# Side-chain chemistry at a minibinder interface with CheW

The site considered here on the chemotaxis protein CheW, from a Planctomycetota bacterium, poses a mixed chemical problem. Aliphatic side chains lie among charged ones, beside a strand whose backbone is available for hydrogen bonding. A partner that covers this surface displaces water from all three kinds of group, and must offer suitable contacts in return.

The target sequence, which may be a single domain, is: MSIVDRPSSTSPATTPTNQGVRKHRDANEHKFLSFCLGTETYGVEILKVREIIGLLAITPLPQTPPYVRGVMNLRGRIIPVIDLRLRFALPAVEATKETCVIVLESTDSEGEQTVMGAVVDSVREVQDIPPSAIEPPPEFGCEIPLGYIQGMGKVKDKVILLLEIAEVVGSRERQQIAQAAAAAASSRAAA

The starting design is a 63-residue minibinder: PPPPEPSEDIRERRLDRVAGLLRLMREDDEPDMPGFSFDFNDENFEEEFEREFRRFMRRRRRQ

A model of the two together, with the target as the first chain:
């Protein structure tokens, strides 16, 4: 039924998939929210994006990895906030009017779901990047550990580094952050 | 209890609209929209988005 939407004028990359029938919701698995860190553009799957907020006051957490900025209170929920520049060993910068927090849901390899905020320099746009436009991460010249990169999306002559959010913060680190965030929440409730 | 979550297609459209608004705000020389929050599961999302969009558009008309 969806075969003949635009069969002719563009790339022959619209071959029907040979890997069986795609699930009802697969269309959104090709869409990413792009954002910037420095001069590079990154992307995350839109299905993992829960909220976008302007940068708010972040309560620092002791005893967490340096890239953990702390926690934010979102309508009574305490959410850990990650500094992606520091996670990727990029130079720190001062927040600007464009600085945002992307609230992400991630599921680890054990099936546990977590919610966290990621500080980014700016949010760009939603982009459709089909699997045929996604290439393996480069073996050369990539500043970020390849385990964090799902692939490189080619869009409008630009390259977008597609992040695997579940790998950016490992299961051990997520546990550590969750414990610190829970302790912070208990402390505020007791106060 | 919290309201049911919107469909994934509705959340996608909401996300796309917010990304567009944020792009317009980046192009503004003197933006004054601190502290915004767009919850893509909020049943009142459309009213909140429209309010922030109108606020931004009124500001741009001041030259």
């Amino acid at each position: 039924m969806s075969i003949v939407d635009r069969p002719s004028s563009t790339s022959p990359a619209t071959t029907p998939t040979n890997q069986g029938v795609r699930k009802h919701r697969d269309a959104n698995e090709h869409k990413f929210l792009s954002f910037c860190l420095g001069t590079e553009t990154y992307g995350v799957e839109i299905l993992k994006v829960r909220e976008i907020i302007g940068l708010l006051a972040i309560t620092p957490l002791p005893q967490t990895p340096p890239y953990v900025r702390g926690v934010m209170n979102l309508r009574g929920r305490i959410i850990p906030v990650i500094d992606l520049r520091l996670r990727f060993a990029l130079p720190a910068v001062e927040a600007t009017k464009e600085t945002c927090v992307i609230v992400l849901e991630s599921t680890d390899s054990e099936g546990e779901q977590t919610v966290m905020g990621a500080v980014v320099d700016s949010v760009r746009e939603v982009q459709d990047i089909p699997p045929s436009a996604i290439e393996p991460p480069p073996e050369f010249g990539c500043e970020i550990p390849l385990g964090y990169i799902q692939g490189m999306g080619k869009v409008k002559d630009k390259v977008i580094l597609l992040l695997e959010i579940a790998e950016v913060v490992g299961s051990r680190e997520r546990q550590q952050i969750a414990q610190a965030a829970a302790a912070a929440a208990s402390s505020r409730a007791a106060a | 209890p919290p309201p049911p979550e919107p469909s994934e297609d509705i959340r996608e459209r909401r996300l796309d609209r917010v990304a567009g608004l944020l792009r317009l705000m980046r192009e503004d020389d003197e933006p004054d929209m601190p502290g915004f929050s767009f919850d893509f599961n909020d049943e009142n999302f459309e009213e909140e988005f429209e309010r922030e969009f109108r606020r931004f558009m009124r500001r741009r008309r001041r030259q």

All structures are computed, and each change in binding expresses how a structure prediction model rates the variant's interface, not a measurement.

The starting binder meets CheW with two elements. Its first helix lies against target residues including Leu33, Ile46, Val123 and Val126. Its residues 36 to 40, a short strand with flanking loop positions, form backbone hydrogen bonds with target Arg50, Ile52 and Gly54. Each candidate carries mutations in the binder and is compared with the reference, the best design so far, from which it is made.

## The strand segment and the helix face

With Glu12→Asp + Phe36→Met, predicted affinity falls. In the reference, binder Glu12 forms a salt bridge with target Lys31 and touches Ile46, while binder Phe36 rests on target Ile52, Ile53 and Gly54. A shorter acid may reach the lysine less easily, and methionine lacks the ring's broad face. The candidate has no reliable bound structure, however, and the two effects cannot be separated.

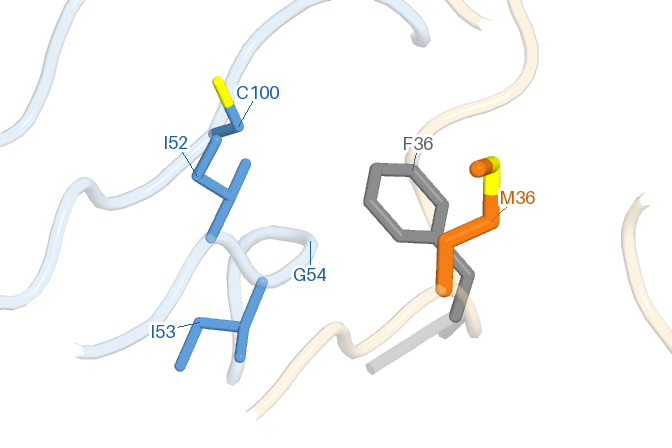
Phe36→Met is shown beside target Ile52, Ile53 and Gly54, with the old side chain gray, the new one orange and the target's residues blue. Here and below, any dashes link polar atoms that lie close in one sampled model; the text goes by what most predictions agree on, which may be fewer bonds.

Phe40→Leu leaves the modelled interaction about as strong as before. Leucine keeps the backbone hydrogen bond with target Arg50 and the packing against Val49 and Arg50, but loses the ring's contacts with Glu51 and Ile52. A smaller hydrophobic residue apparently suffices, although the reference keeps phenylalanine.

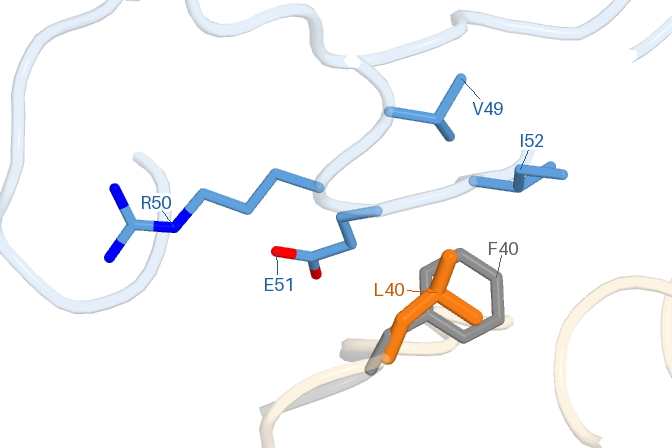
Phe40→Leu appears with target Val49, Arg50, Glu51 and Ile52.

The pair Leu22→Tyr + Asp28→Glu is predicted to weaken binding greatly. Binder Leu22 sits against target Val123, whereas binder Asp28 has no consistent partner. Crowding by the larger, more polar tyrosine is therefore a plausible cause, but this remains an inference, since both residues change and the candidate cannot be placed with confidence.

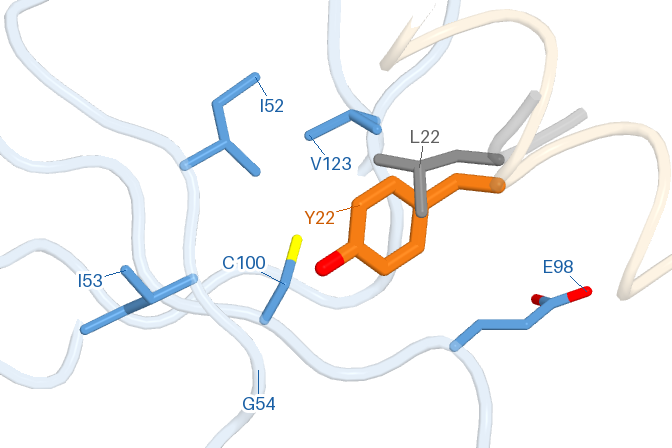
Leu22→Tyr is drawn among target residues including Ile52, Cys100 and Val123.

Ser37→Tyr makes the modelled interaction weaker. The serine, in the binder's strand, hydrogen-bonds to target Glu51 and touches Ile53. Tyrosine carries its hydroxyl much farther out on a rigid ring that may fit poorly here, though no dependable structure shows where it goes.

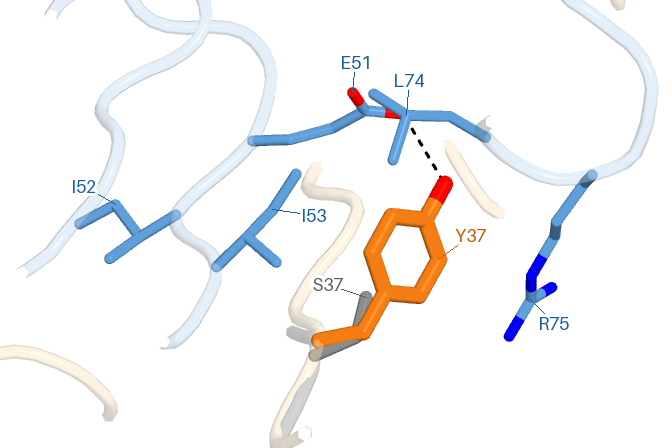
Ser37→Tyr is shown near target Glu51, Ile53 and Arg75.

With Glu12→Val + Ser37→Arg, predicted affinity rises, and this candidate becomes the reference. Binder Val12 gives up the salt bridge to target Lys31, retains contact with Ile46 and adds Asn28. Binder Arg37 still touches target Ile53, but loses the hydrogen bond to Glu51 and approaches the like-charged Arg75. These contacts do not readily explain the gain, and neither mutation can be credited alone.

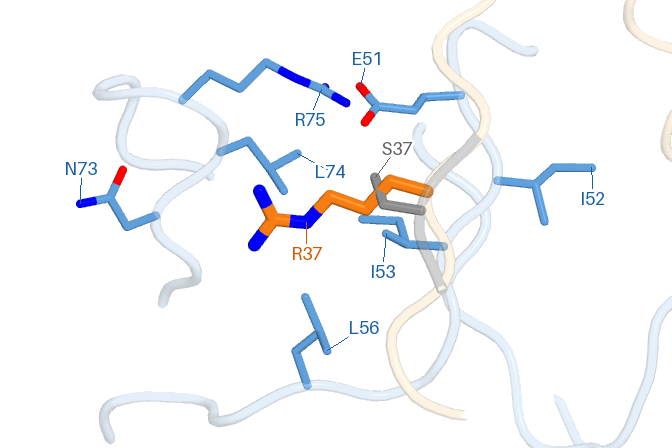
Ser37→Arg appears alongside target Glu51, Ile53, Asn73 and Arg75.

Phe38→Tyr + Phe40→Lys sharply lowers predicted affinity. In the reference, binder Phe38 pairs its backbone with target Ile52, and binder Phe40 covers the target from Val49 to Ile52. The candidate's placement is uncertain, but both mutations add polarity beside the paired backbones, where shedding water from a hydroxyl or a charge could be costly.

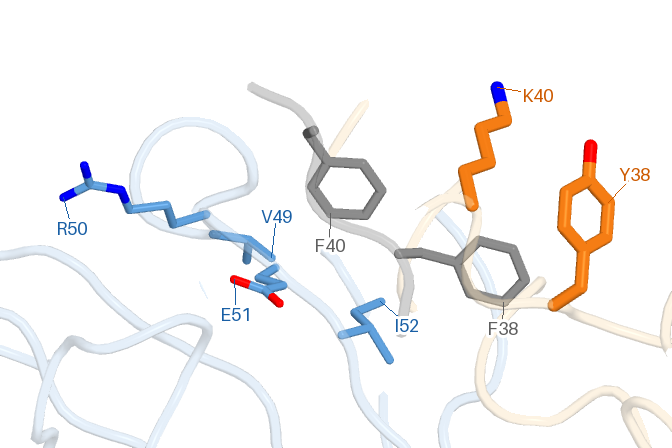
Phe38→Tyr + Phe40→Lys is overlaid on the earlier design's pose, beside target Val49, Arg50, Glu51 and Ile52.

The modelled interaction also gets much weaker with Phe40→His, which yields no trustworthy complex. Histidine preserves a flat ring but would bring polar nitrogens toward target Val49 and Ile52. Since leucine is tolerated, hydrophobicity seems to matter more than aromaticity at this position.

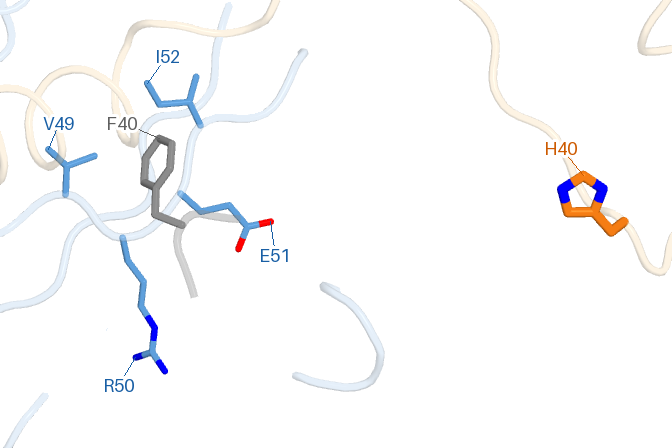
Phe40→His is superimposed on the earlier design's pose, with target Val49 through Ile52.

## The helix against target residues 123 to 126

Leu22→Ala causes a large fall in predicted affinity. No bound arrangement is reliably predicted, but a methyl group is unlikely to reach target Val123 as leucine does. Together with the earlier tyrosine candidate, this suggests a need for a medium-sized nonpolar residue, either for contact or to support the binder's fold.

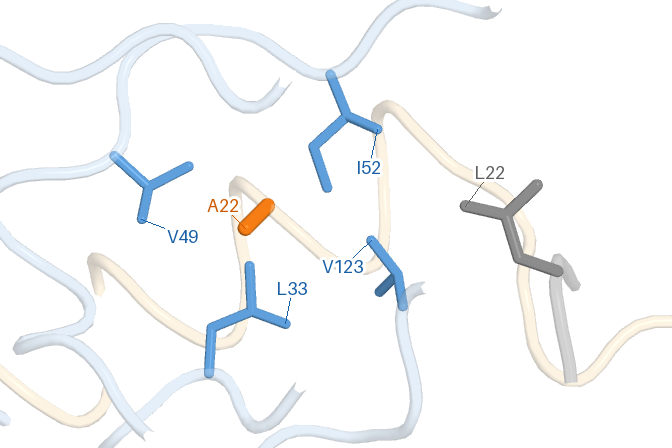
Leu22→Ala is laid onto the earlier design's pose, near target Leu33, Val49, Ile52 and Val123.

Ala19→Ile is predicted to strengthen binding and is carried forward. Alanine only grazes the target, whereas isoleucine packs against its Leu33, Val123 and Glu125, presumably filling unused space. Nearby contacts also shift: binder Leu15 reaches target Ile52, binder Arg23 hydrogen-bonds to the backbone of target Arg124, and the backbone of binder Arg26 bonds to target Lys97. Binder Leu22 loses its contact with target Val123.

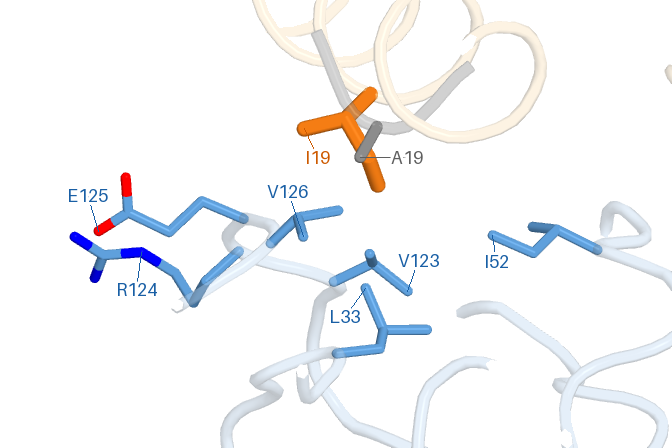
Ala19→Ile is shown with target Leu33, Ile52 and Val123 through Val126.

After Ile19→Thr, the modelled interaction is far weaker, so isoleucine stays. Threonine is also branched at the beta carbon, but is shorter and would present a hydroxyl to target Leu33 and Val123. Lost nonpolar packing is a likely explanation, although the candidate's position on CheW is unresolved.

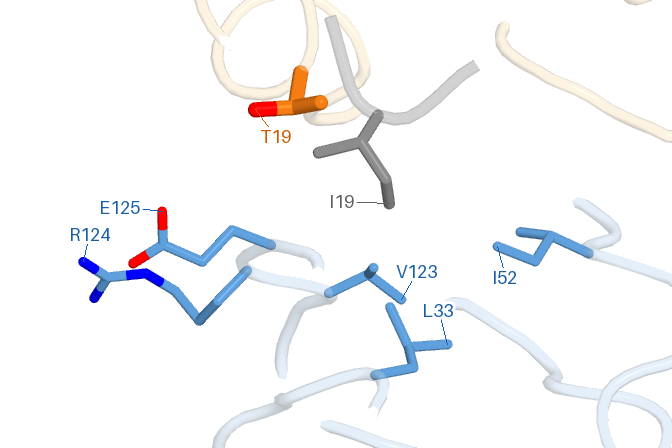
Ile19→Thr is placed on the earlier design's pose, beside target Leu33, Val123 and Glu125.

Predicted affinity falls with Arg23→Glu + Arg26→Val. Both arginines donate hydrogen bonds to the target's backbone, at Arg124 and Val123 respectively, and neither new side chain can do so. Binder Glu23 merely brushes target Arg124, while binder Val26 keeps the contacts with target Lys97 and Glu98. The lost bonds probably contribute, in unknown proportions.

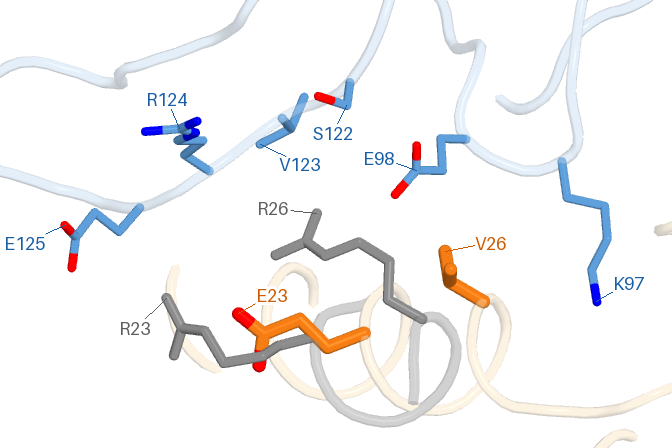
Arg23→Glu + Arg26→Val appears with target Lys97, Glu98, Val123 and Arg124.

## The flanking loops and the ends of the helix

Pro31→Glu + Asn41→Tyr strengthens the modelled interaction, and both mutations enter the reference. Binder Tyr41 lies against target Arg50, which asparagine scarcely reaches, and aromatic rings generally suit arginine's flat, charged group. Binder position 31 makes no stable contact before or after. Tyrosine is thus the likelier contributor, but removing a proline could also alter the loop.

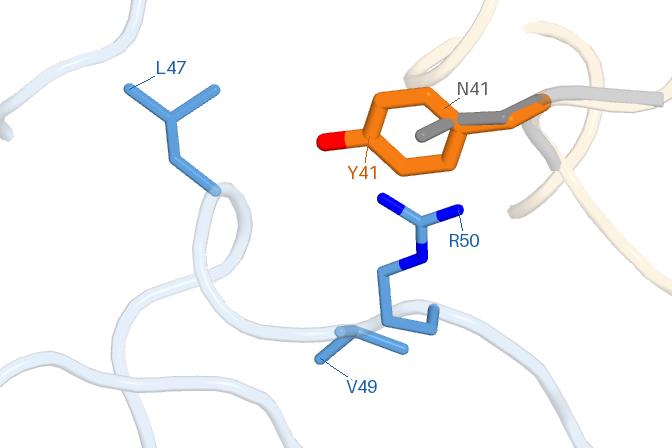
Asn41→Tyr is drawn next to target Leu47, Val49 and Arg50.

Met25→Leu + Phe36→Met is predicted to weaken binding. Either residue at binder position 25 only skims target Lys97. Binder Met36 retains the backbone hydrogen bond with target Gly54 but loses the packing against Ile52, Ile53 and Gly54. Both candidates containing this methionine fare worse, which points to a role for the ring without isolating it.

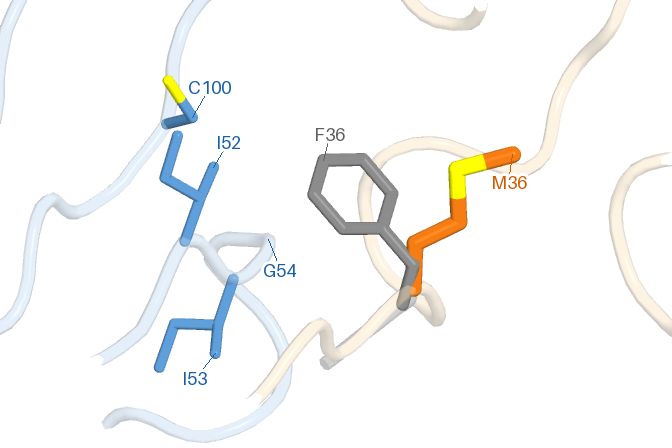
Phe36→Met is shown with target Ile52, Ile53, Gly54 and Cys100.

With Phe38→Met + Phe40→Arg, predicted affinity drops steeply, and no convincing complex emerges. Arginine would place a charge where binder Phe40 meets target Val49 and Ile52, echoing the polar lysine and histidine substitutions. Removing the ring at binder position 38 may add to the loss.

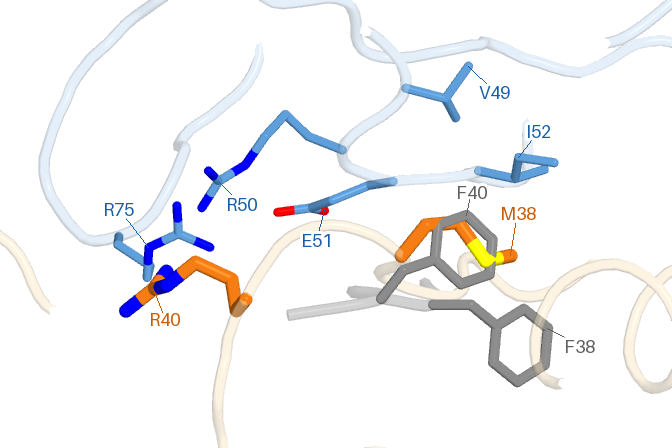
Phe38→Met + Phe40→Arg is overlaid on the earlier design's pose, with target Val49 through Ile52 and Arg75.

Arg11→Leu + Arg26→Ala raises predicted affinity and is retained. Binder Leu11 packs against target Ile46 and Leu47, an aliphatic patch that arginine hardly engages. Binder Ala26 still touches target Glu98 but loses the backbone bond to Lys97. Elsewhere, binder Glu8 shifts from target Leu47 to Lys31, binder Val12 shifts from target Ile46 to Lys31 and Val126, and binder Asp9 loses a hydrogen bond to target Asn28. The new hydrophobic contact plausibly drives the gain, though neither mutation is tested alone.

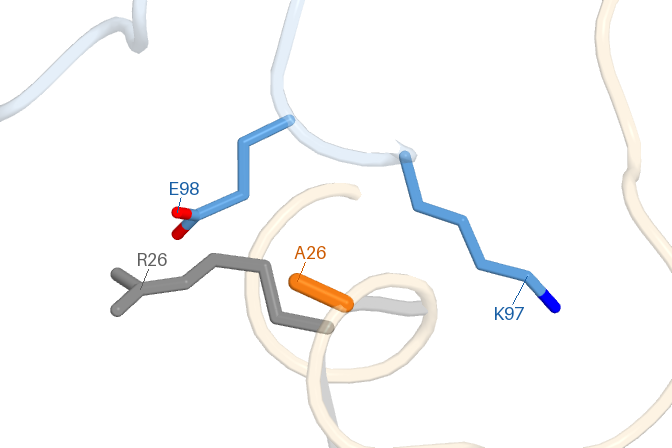
Arg26→Ala appears beside target Lys97 and Glu98.

## The interface as a whole

This last candidate is the best overall, with predicted binding far stronger than at the start. It carries Arg11→Leu + Glu12→Val + Ala19→Ile + Arg26→Ala + Pro31→Glu + Ser37→Arg + Asn41→Tyr.

Its sequence is: PPPPEPSEDILVRRLDRVIGLLRLMAEDDEEDMPGFRFDFYDENFEEEFEREFRRFMRRRRRQ

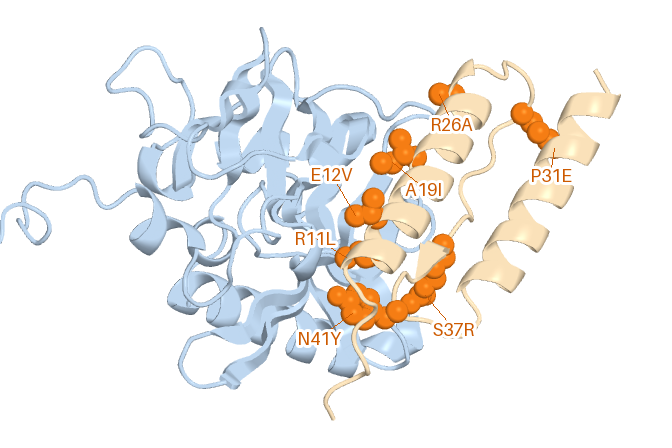
The final complex shows the target in pale blue and the binder in pale orange, with side chains that differ from the start as orange spheres.

The predictions favor an aliphatic face on the binder's helix. Leu11, Val12, Leu15, Val18 and Ile19 together cover target Ile46, Leu47, Ile52, Val123 and Val126. Leucine remains the preferred residue at binder position 22, despite lacking a steady final contact. Binder Arg23 supplies a hydrogen bond to the target's backbone, while position 26 can be small.

Along the strand, they favor backbone pairing with target Arg50, Ile52 and Gly54, with phenylalanine at binder positions 36 and, less certainly, 38, phenylalanine or leucine at 40, and tyrosine at 41. Charges are accommodated where they find partners: in the final model, binder Arg37 forms a salt bridge with target Glu51, and binder Asp39 does so with target Arg50 and Arg75. On the binder, the predictions argue against polar or charged residues at 40, threonine at 19, alanine and probably tyrosine at 22, tyrosine at 37, and probably methionine at 36.